# Side-chain swaps in a nanobody against a Sulfitobacter Asp/Glu racemase

Target, Asp/Glu racemase from Sulfitobacter: MASIICLHTARVHVATFAALFGEAGFAGTVDHVVRPGLLARARASGAGAVRADLDRTVDDMAGADAVLCTCSTLGPLIDDLARTDPRLVRIDRPMMTRAATLGGAALVVICLDSTRAATLDLLHDIAAQKDVDLRAEPLLCAEAWPLFEAGRTDDFARALAAKVRHKVAQRQDLRSVVLAQASMMGAQDHLADIGLPVLSSPPLAVDRAIAIARS

Starting nanobody (numbered sequentially, like the target): QVQLAESGGGLVQAGGSLRLSCAASGRTFRAARMGWFRQAPGKERDFVAGIFLKLGKTYYADSVKGRFTITRDNYKNTLYLQMDSLKPEDTAVYYCKGAYGNRESDTAIDVWGQGTLVTVSS

In silico complex, binder last:
């Protein structure tokens, strides 16, 4: 029977991803591991400071057929580890692969300026590897982040959607909107009627983890 | 398929007014959003005004806010741009855009008109 472990750094994601695996109809087992300390240390001292701990955490998951790390801050480390461990899924890689496939101008929504470079680098690297013409334009929504930290996830989603609509109205050339952080998934529902694909990471990452677990 | 046709352009003196129309023809056109863009000679095409059709929310470029008004007549399937207090810098070819897509089909579909020339003399 296939088994998947979700590695979270925020407890709020446990229920979110449990629901997504249920909606996808995955028949195997899904376990959730929450390590808030990894994120806290990565933010305080840089992602490199937690590499050894992350490596040990993943090693302790040797029985799982796939491991989905839902923290985008740890994404680059997950990519590094995935070079020798094909079970590992970086939360935003499946979404960025879909964005690159759409090509053209992508509006990339971010809330944490410290993640800007890693987020854009991933998308540009995928586009280059696929030989796709893609222009990523960041939209920084840092002012909304405190709403998410306070647990006001609906207010957060609405604030993001309002800023996205304002930018989309002005642009003649956008092919997609990319909600770069897993926390932004709720904004998709508020943007269903804007006439552009709006991508979020959790559903696509869940589909990828299932595909890996079944292979 | 849907086609868009602009009309109402022409020559007007500074301070004057014009009303542009954008008529949709063909099979039923259900854009998610529509808008007006303009291109002056030697310039990039710039945003003028837009509307998200389900919610009716409108947006304007700072340079036209308070002078231009975007509206839609659902019965005639026509988008309008009322342009008041025109300035020589408003001289441009004005284009209508209709955009719609389907989140589930993961597509974006843009339809553009051919443009209508507006000349504002000083």
């Amino acid at each position: 029977m296939a088994s998947i472990i979700c590695l979270h750094t925020a407890r709020v994601h446990v229920a979110t991803f449990a629901a997504l695996f249920g909606e996808a109809g995955f028949a195997g087992t899904v376990d959730h591991v929450v390590r808030p300390g990894l994120l806290a240390r990565a933010r305080a001292s840089g992602a490199g400071a937690v590499r050894a701990d992350l490596d040990r955490t993943v090693d302790d998951m040797a029985g799982a057929d796939a491991v989905l790390c839902t923290c985008s801050t740890l994404g680059p480390l997950i990519d590094d580890l995935a070079r020798t461990d094909p079970r590992l899924v970086r939360i935003d890689r499946p979404m960025m692969t879909r964005a690159a496939t759409l090509g053209g101008a992508a509006l990339v929504v971010i809330c944490l300026d410290s993640t800007r470079a890693a987020t854009l680098d991933l998308l540009h690297d995928i586009a280059a590897q696929k030989d796709v013409d893609l222009r990523a334009e960041p939209l920084l929504c840092a002012e909304a982040w405190p709403l998410f930290e306070a647990g006001r996830t609906d207010d957060f989603a609405r604030a993001l959607a309002a800023k996205v609509r304002h930018k989309v109205a002005q642009r003649q050339d956008l092919r997609s909107v990319v909600l770069a952080q897993a926390s932004m998934m709720g904004a998709q529902d508020h943007l269903a009627d804007i006439g552009l694909p709006v991508l979020s990471s959790p559903p696509l990452a869940v589909d990828r983890a299932i595909a890996i677990a079944r292979s | 398929q849907v086609q868009l046709a602009e009309s109402g352009g022409g020559l007007v003196q500074a301070g004057g007014s014009l009303r542009l129309s954008c008529a949709a023809s063909g099979r039923t056109f259900r854009a998610a959003r529509m808008g007006w863009f303009r291109q002056a000679p030697g310039k990039e095409r710039d945003f003028v005004a837009g509307i998200f059709l389900k919610l009716g929310k409108t947006y304007y470029a700072d340079s036209v806010k308070g002078r231009f008004t975007i509206t839609r007549d659902n019965y005639k399937n026509t988008l309008y741009l009322q342009m008041d207090s025109l300035k020589p810098e408003d001289t441009a070819v004005y284009y209508c855009k209709g955009a719609y897509g389907n989140r589930e089909s993961d597509t974006a579909i843009d339809v553009w008109g051919q443009g209508t020339l507006v000349t504002v003399s000083s």

All structures were modelled, and the effects on binding were computed from them rather than measured.

## Asparagine in place of Tyr100

The nanobody's Tyr100, in CDR3, had no steady target contact. With asparagine there, the variant was a far poorer predicted binder. No reliable pose emerged, and the contacts do not explain why; the ring may have supported the loop's shape.

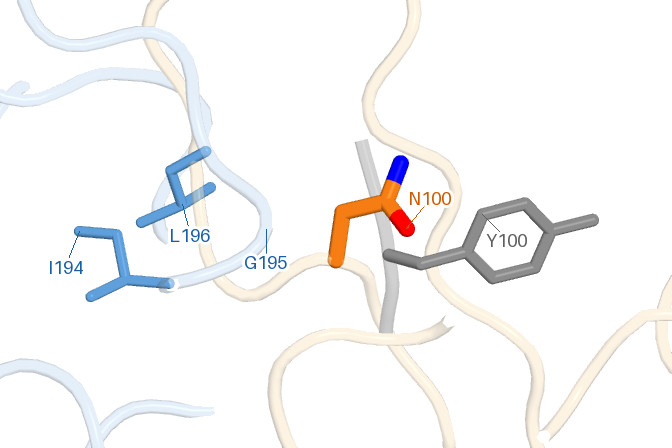
Asparagine in place of Tyr100, overlaid on the earlier pose near target Ile194, Gly195 and Leu196, with the old side chain gray, the new one orange and target residues blue. Only one of the repeated predictions is pictured each time, with dashes for its possible hydrogen bonds; a bond that most other predictions lack is treated as absent in the text.

## Tyrosine in place of Phe52, arginine in place of Lys54

In CDR2, Phe52 rested against target Arg165, Val168, Ala169 and Ile194, and Lys54 against target Asp193. The two swaps gave a much poorer predicted binder. It could not be placed confidently, and neither swap could be blamed individually.

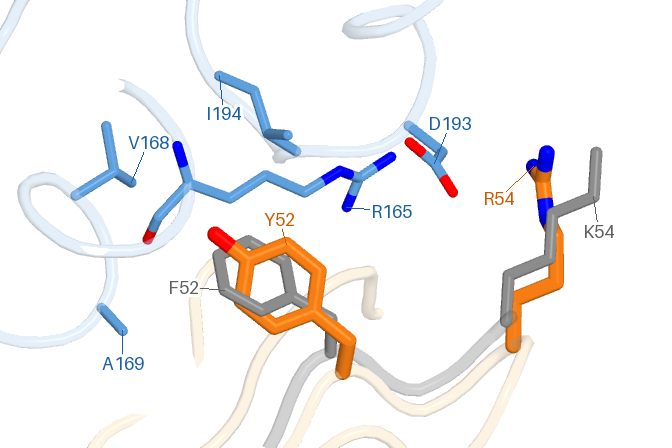
Tyrosine 52 and arginine 54, overlaid on the earlier pose near target Arg165, Asp193 and Ile194.

## Proline in place of Ala108

CDR3's Ala108 only grazed target Arg175, Gly195, Leu196 and Pro197. Proline made a far poorer predicted binder, with no dependable pose. Its ring restricts the backbone and removes an amide hydrogen, which this loop may not have tolerated.

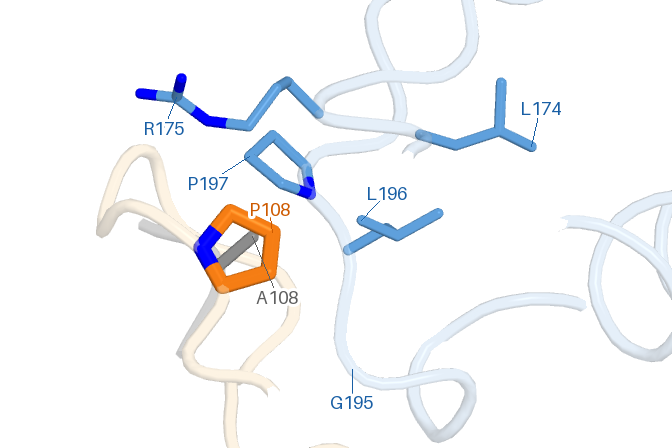
Proline in place of Ala108, near target Arg175, Leu196 and Pro197.

## Glutamate in place of Arg33, isoleucine in place of Tyr100

CDR1's Arg33 lay against target Val168 and hydrogen-bonded to the backbone of target Ile194, while Tyr100 had no lasting partner. This variant was also a far poorer predicted binder, without a settled pose. Glutamate cannot donate arginine's hydrogen bond, but losing Tyr100 might have been enough.

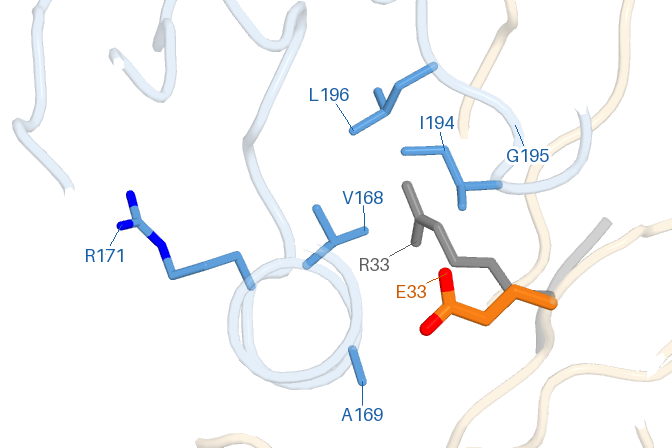
Glutamate in place of Arg33, overlaid on the earlier pose near target Val168 and Ile194.

## Tyrosine in place of Phe52, glutamate in place of Leu55

Phe52 covered the target patch spanning Arg165 to Ile194, and nearby Leu55 brushed target Arg165 and Asp193. The result was a better predicted binder and became the current lead.

Tyr52 kept most of the packing and hydrogen-bonded to the backbone of target Arg165. Glu55 formed a salt bridge with that arginine, though it sat near the like-charged Asp193. Nanobody Tyr59 and Asp106 lost their packing against target Arg165 and Leu102, respectively. Either new bond could have helped, and tyrosine's acceptance here cast suspicion on the earlier arginine at 54.

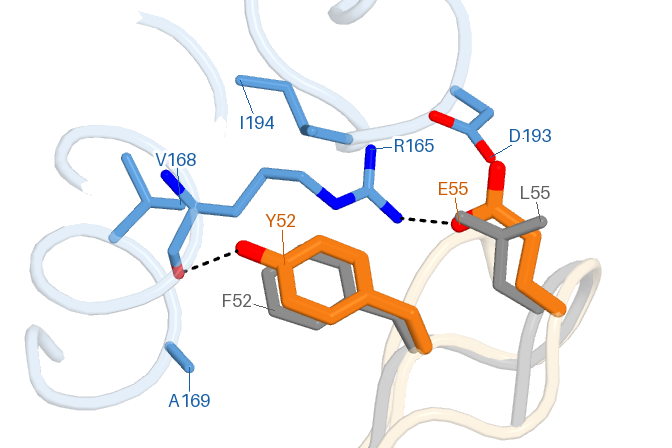
Tyrosine 52 and glutamate 55, with target Arg165, Ala169, Asp193 and Ile194.

## Glutamine in place of Tyr52

The lead's Tyr52 hydrogen-bonded to target Arg165 and packed against it, Ala169 and Ile194. Glutamine yielded a far poorer predicted binder, with no trustworthy pose. It can hydrogen-bond too, so the missing aromatic surface was the likelier problem.

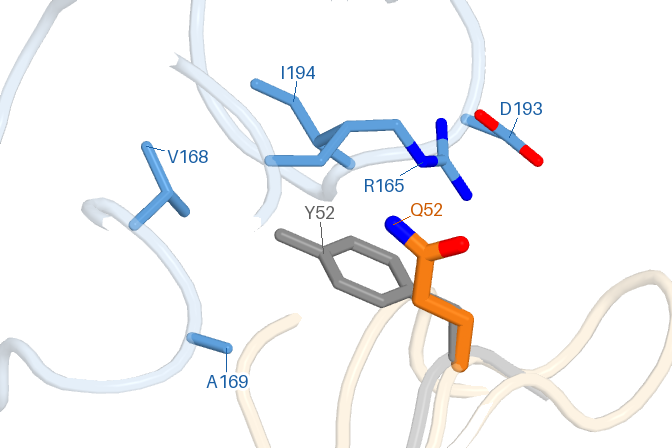
Glutamine in place of Tyr52, overlaid on the earlier pose near target Arg165, Ala169 and Ile194.

## Aspartate in place of Lys57

CDR2's Lys57 made no persistent target contact. The aspartate variant was a better predicted binder and took over as the current lead. Asp57 formed a salt bridge with target Arg165, and nanobody Tyr59 regained its packing there, although nanobody Lys97 lost a hydrogen bond to the backbone of target Gln172. Turning a positive charge negative beside an arginine probably explained the gain.

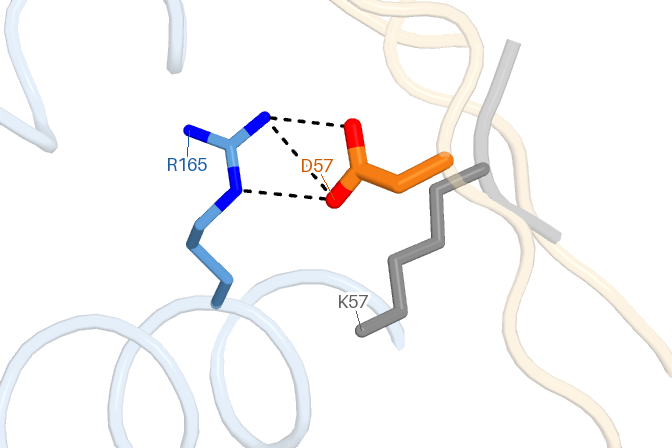
Aspartate in place of Lys57, beside target Arg165.

## Glutamate in place of Tyr59

CDR2's Tyr59 lay along the target helix at Arg165, His166 and Ala169. Glutamate produced a far poorer predicted binder. It hydrogen-bonded to His166 and still touched Ala169, but no longer packed against Arg165. Nanobody Glu55 lost its salt bridge, and Tyr52 lost a hydrogen bond it had in the lead to the backbone of target Ala169. The ring had probably helped hold CDR2 against the helix.

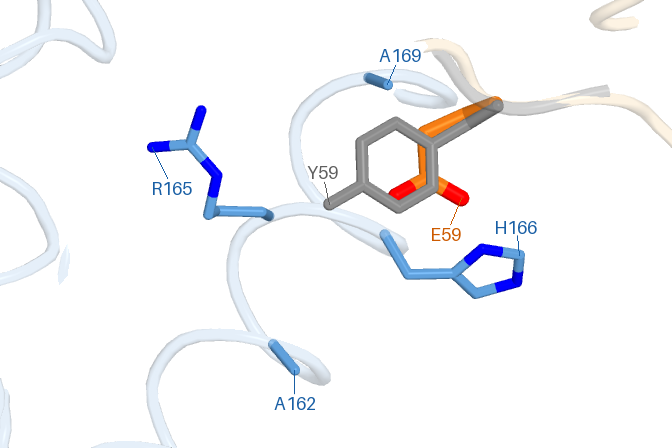
Glutamate in place of Tyr59, with target Arg165, His166 and Ala169.

## Tyrosine in place of Arg33, phenylalanine in place of Tyr52

Both nanobody residues hydrogen-bonded to target backbone, Arg33 at Ile194 and Tyr52 at Arg165 and Ala169. Swapping both left a much poorer predicted binder with no reliable pose. Phenylalanine had been workable in the starting design, which pointed toward position 33, though the lost hydroxyl could also have mattered.

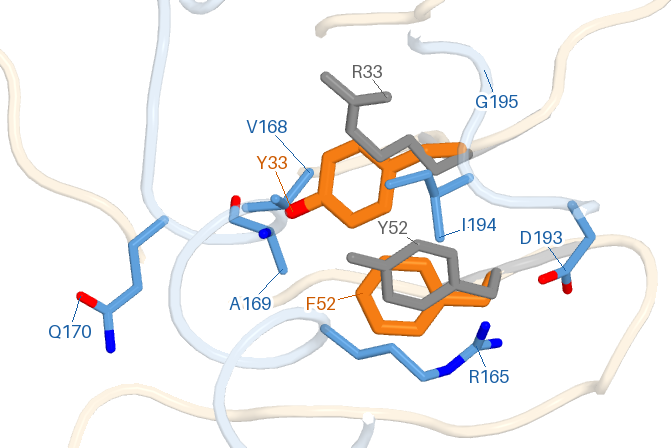
Tyrosine 33 and phenylalanine 52, overlaid on the earlier pose near target Arg165, Val168, Ala169 and Ile194.

## Serine in place of Lys54, leucine in place of Asp57

Lys54 leaned on target Asp193, and Asp57 paired with target Arg165. This variant was a poorer predicted binder. Ser54 hydrogen-bonded to Asp193 and nanobody Ala108 gained packing against target Leu196, but Leu57 hardly reached Arg165. Nanobody Glu55 also lost its salt bridge to that arginine, so weaker charge pairing was a plausible cause.

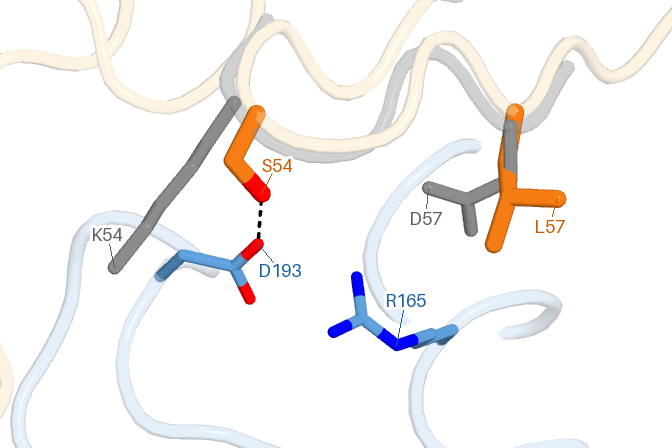
Serine 54 and leucine 57, with target Arg165 and Asp193.

## Methionine in place of Thr107

CDR3's Thr107 just skimmed target Arg175. With methionine, the variant was a roughly equal predicted binder, and the current lead stayed. The longer side chain only brushed target Arg175 and Pro197, suggesting a peripheral position.

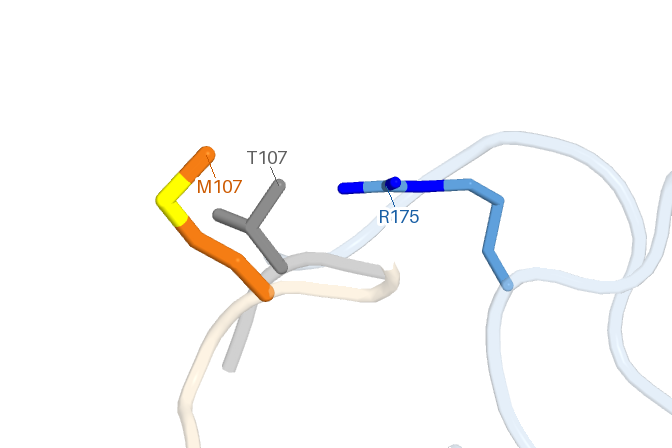
Methionine in place of Thr107, near target Arg175.

## Leucine in place of Glu55, valine in place of Gly101

Glu55 lay between attractive Arg165 and repulsive Asp193 on the target, while CDR3's Gly101 scarcely met target Gly195. Together the swaps made a better predicted binder, which became the current lead.

The restored Leu55 touched Arg165 and Asp193 only lightly, and Val101 packed against target Gly195 and Leu196. Added hydrophobic contact, relief of repulsion or both may have helped. Glu55's salt bridge was apparently dispensable in this setting.

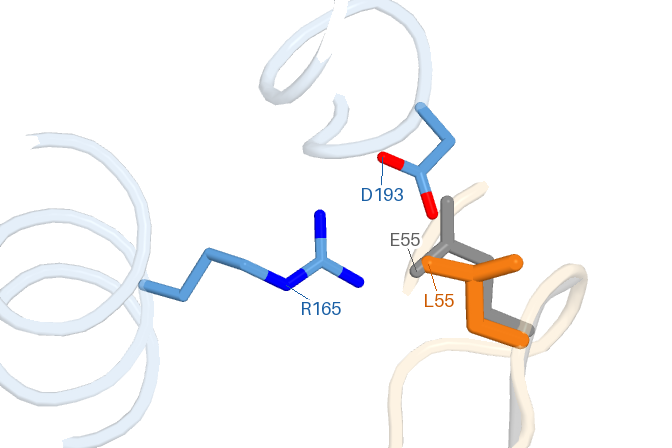
Leucine in place of Glu55, near target Arg165 and Asp193.

## Histidine in place of Leu55, arginine in place of Asp110

Leu55 grazed target Arg165 and Asp193, and in this lead CDR3's Asp110 formed a salt bridge with target Arg175. The variant came out a poorer predicted binder.

His55 merely brushed Asp193. Arg110 packed against target Asp173 and hydrogen-bonded to the backbone of target Leu174, but brought a positive charge near Arg175. Nanobody Ala108 also lost its backbone hydrogen bond to Arg175. The charge reversal was the likelier cause, though it was not tested alone.

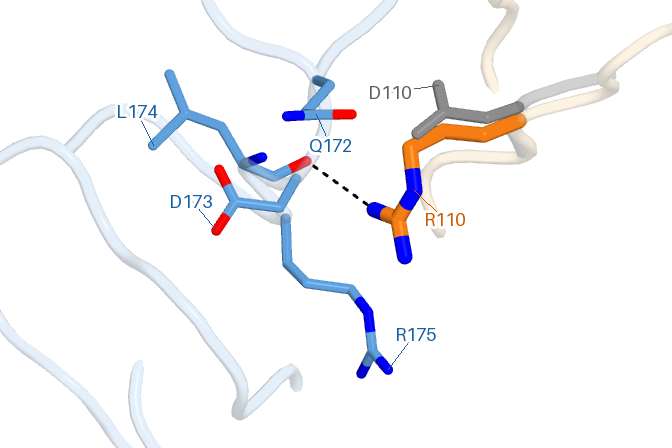
Arginine in place of Asp110, with target Asp173, Leu174 and Arg175.

## Aspartate in place of Tyr52, tyrosine in place of Val101

Tyr52 bridged the target's helix and Ile194, while Val101 sat against target Gly195 and Leu196. A far poorer predicted binder resulted, with no confident placement. Losing the ring at 52 could have sufficed, so tyrosine's effect at 101 remained unknown.

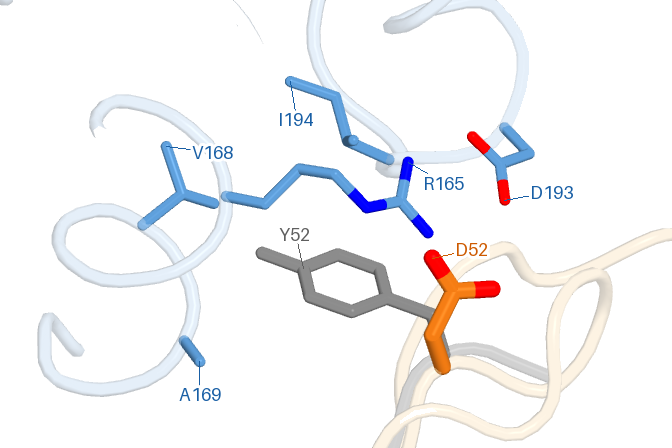
Aspartate in place of Tyr52, overlaid on the earlier pose near target Arg165, Ala169 and Ile194.

## Asparagine in place of Tyr59, glutamate in place of Ala108

Tyr59 packed along the target helix, and Ala108 lay against target Arg175, hydrogen-bonding through its backbone. This pair gave a much poorer predicted binder and no dependable pose. Lost aromatic packing or crowding at 108 could each have been responsible.

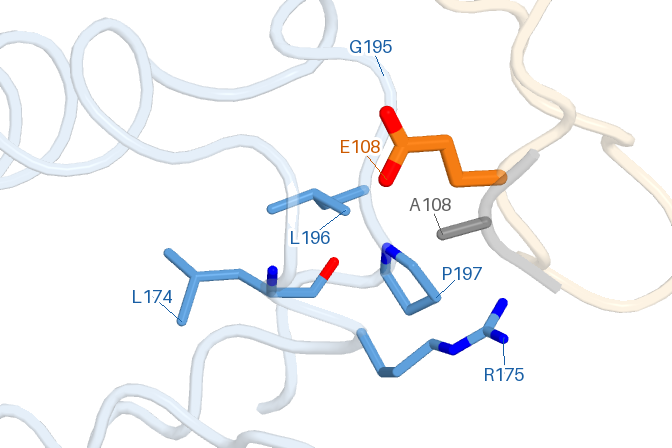
Glutamate in place of Ala108, near target Arg175, Leu196 and Pro197.

## Threonine in place of Tyr52, glycine in place of Tyr59

Both CDR2 tyrosines rested on target Arg165 and Ala169. Without them the variant was a far poorer predicted binder, and no pose was convincing. Such small replacements probably left the helix largely uncovered.

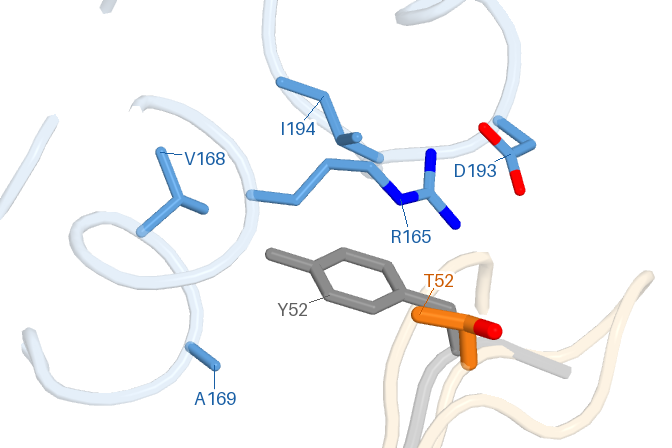
Threonine in place of Tyr52, overlaid on the earlier pose near target Arg165, Ala169 and Ile194.

## The final design

The best design carried tyrosine in place of Phe52, aspartate in place of Lys57 and valine in place of Gly101, with Leu55 restored. It was a far better predicted binder than the start, with a confidently modelled interface.

Final sequence: QVQLAESGGGLVQAGGSLRLSCAASGRTFRAARMGWFRQAPGKERDFVAGIYLKLGDTYYADSVKGRFTITRDNYKNTLYLQMDSLKPEDTAVYYCKGAYVNRESDTAIDVWGQGTLVTVSS

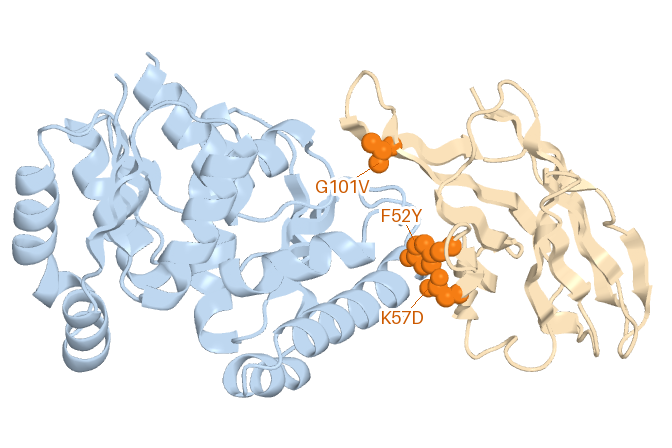
The final complex, with the target pale blue, the nanobody pale orange and side chains that differ from the start as orange spheres.

## What this target wants

Along the target helix from Arg165 to Ala169, the predictions favor aromatic rings at nanobody positions 52 and 59, with Tyr52 also hydrogen-bonding to backbone. They favor acids facing the target's arginines: Asp57 for Arg165 and Asp110 for Arg175.

At the target loop from Asp193 to Leu196, the favored arrangement has nanobody Lys54 on Asp193, Arg33 bonding to Ile194's backbone and a compact hydrophobic Val101 on Gly195 and Leu196, though none was tested alone. Framework Phe37, Arg45, Phe47 and Trp112, never varied, cover target Ala169 to Gln172.

The predictions argue against small or polar nonaromatic residues at 52 and 59, proline at 108, and replacing Tyr100 despite its lack of steady contact. More tentatively, they discourage placing an acid beside target Asp193 or a base beside target Arg175.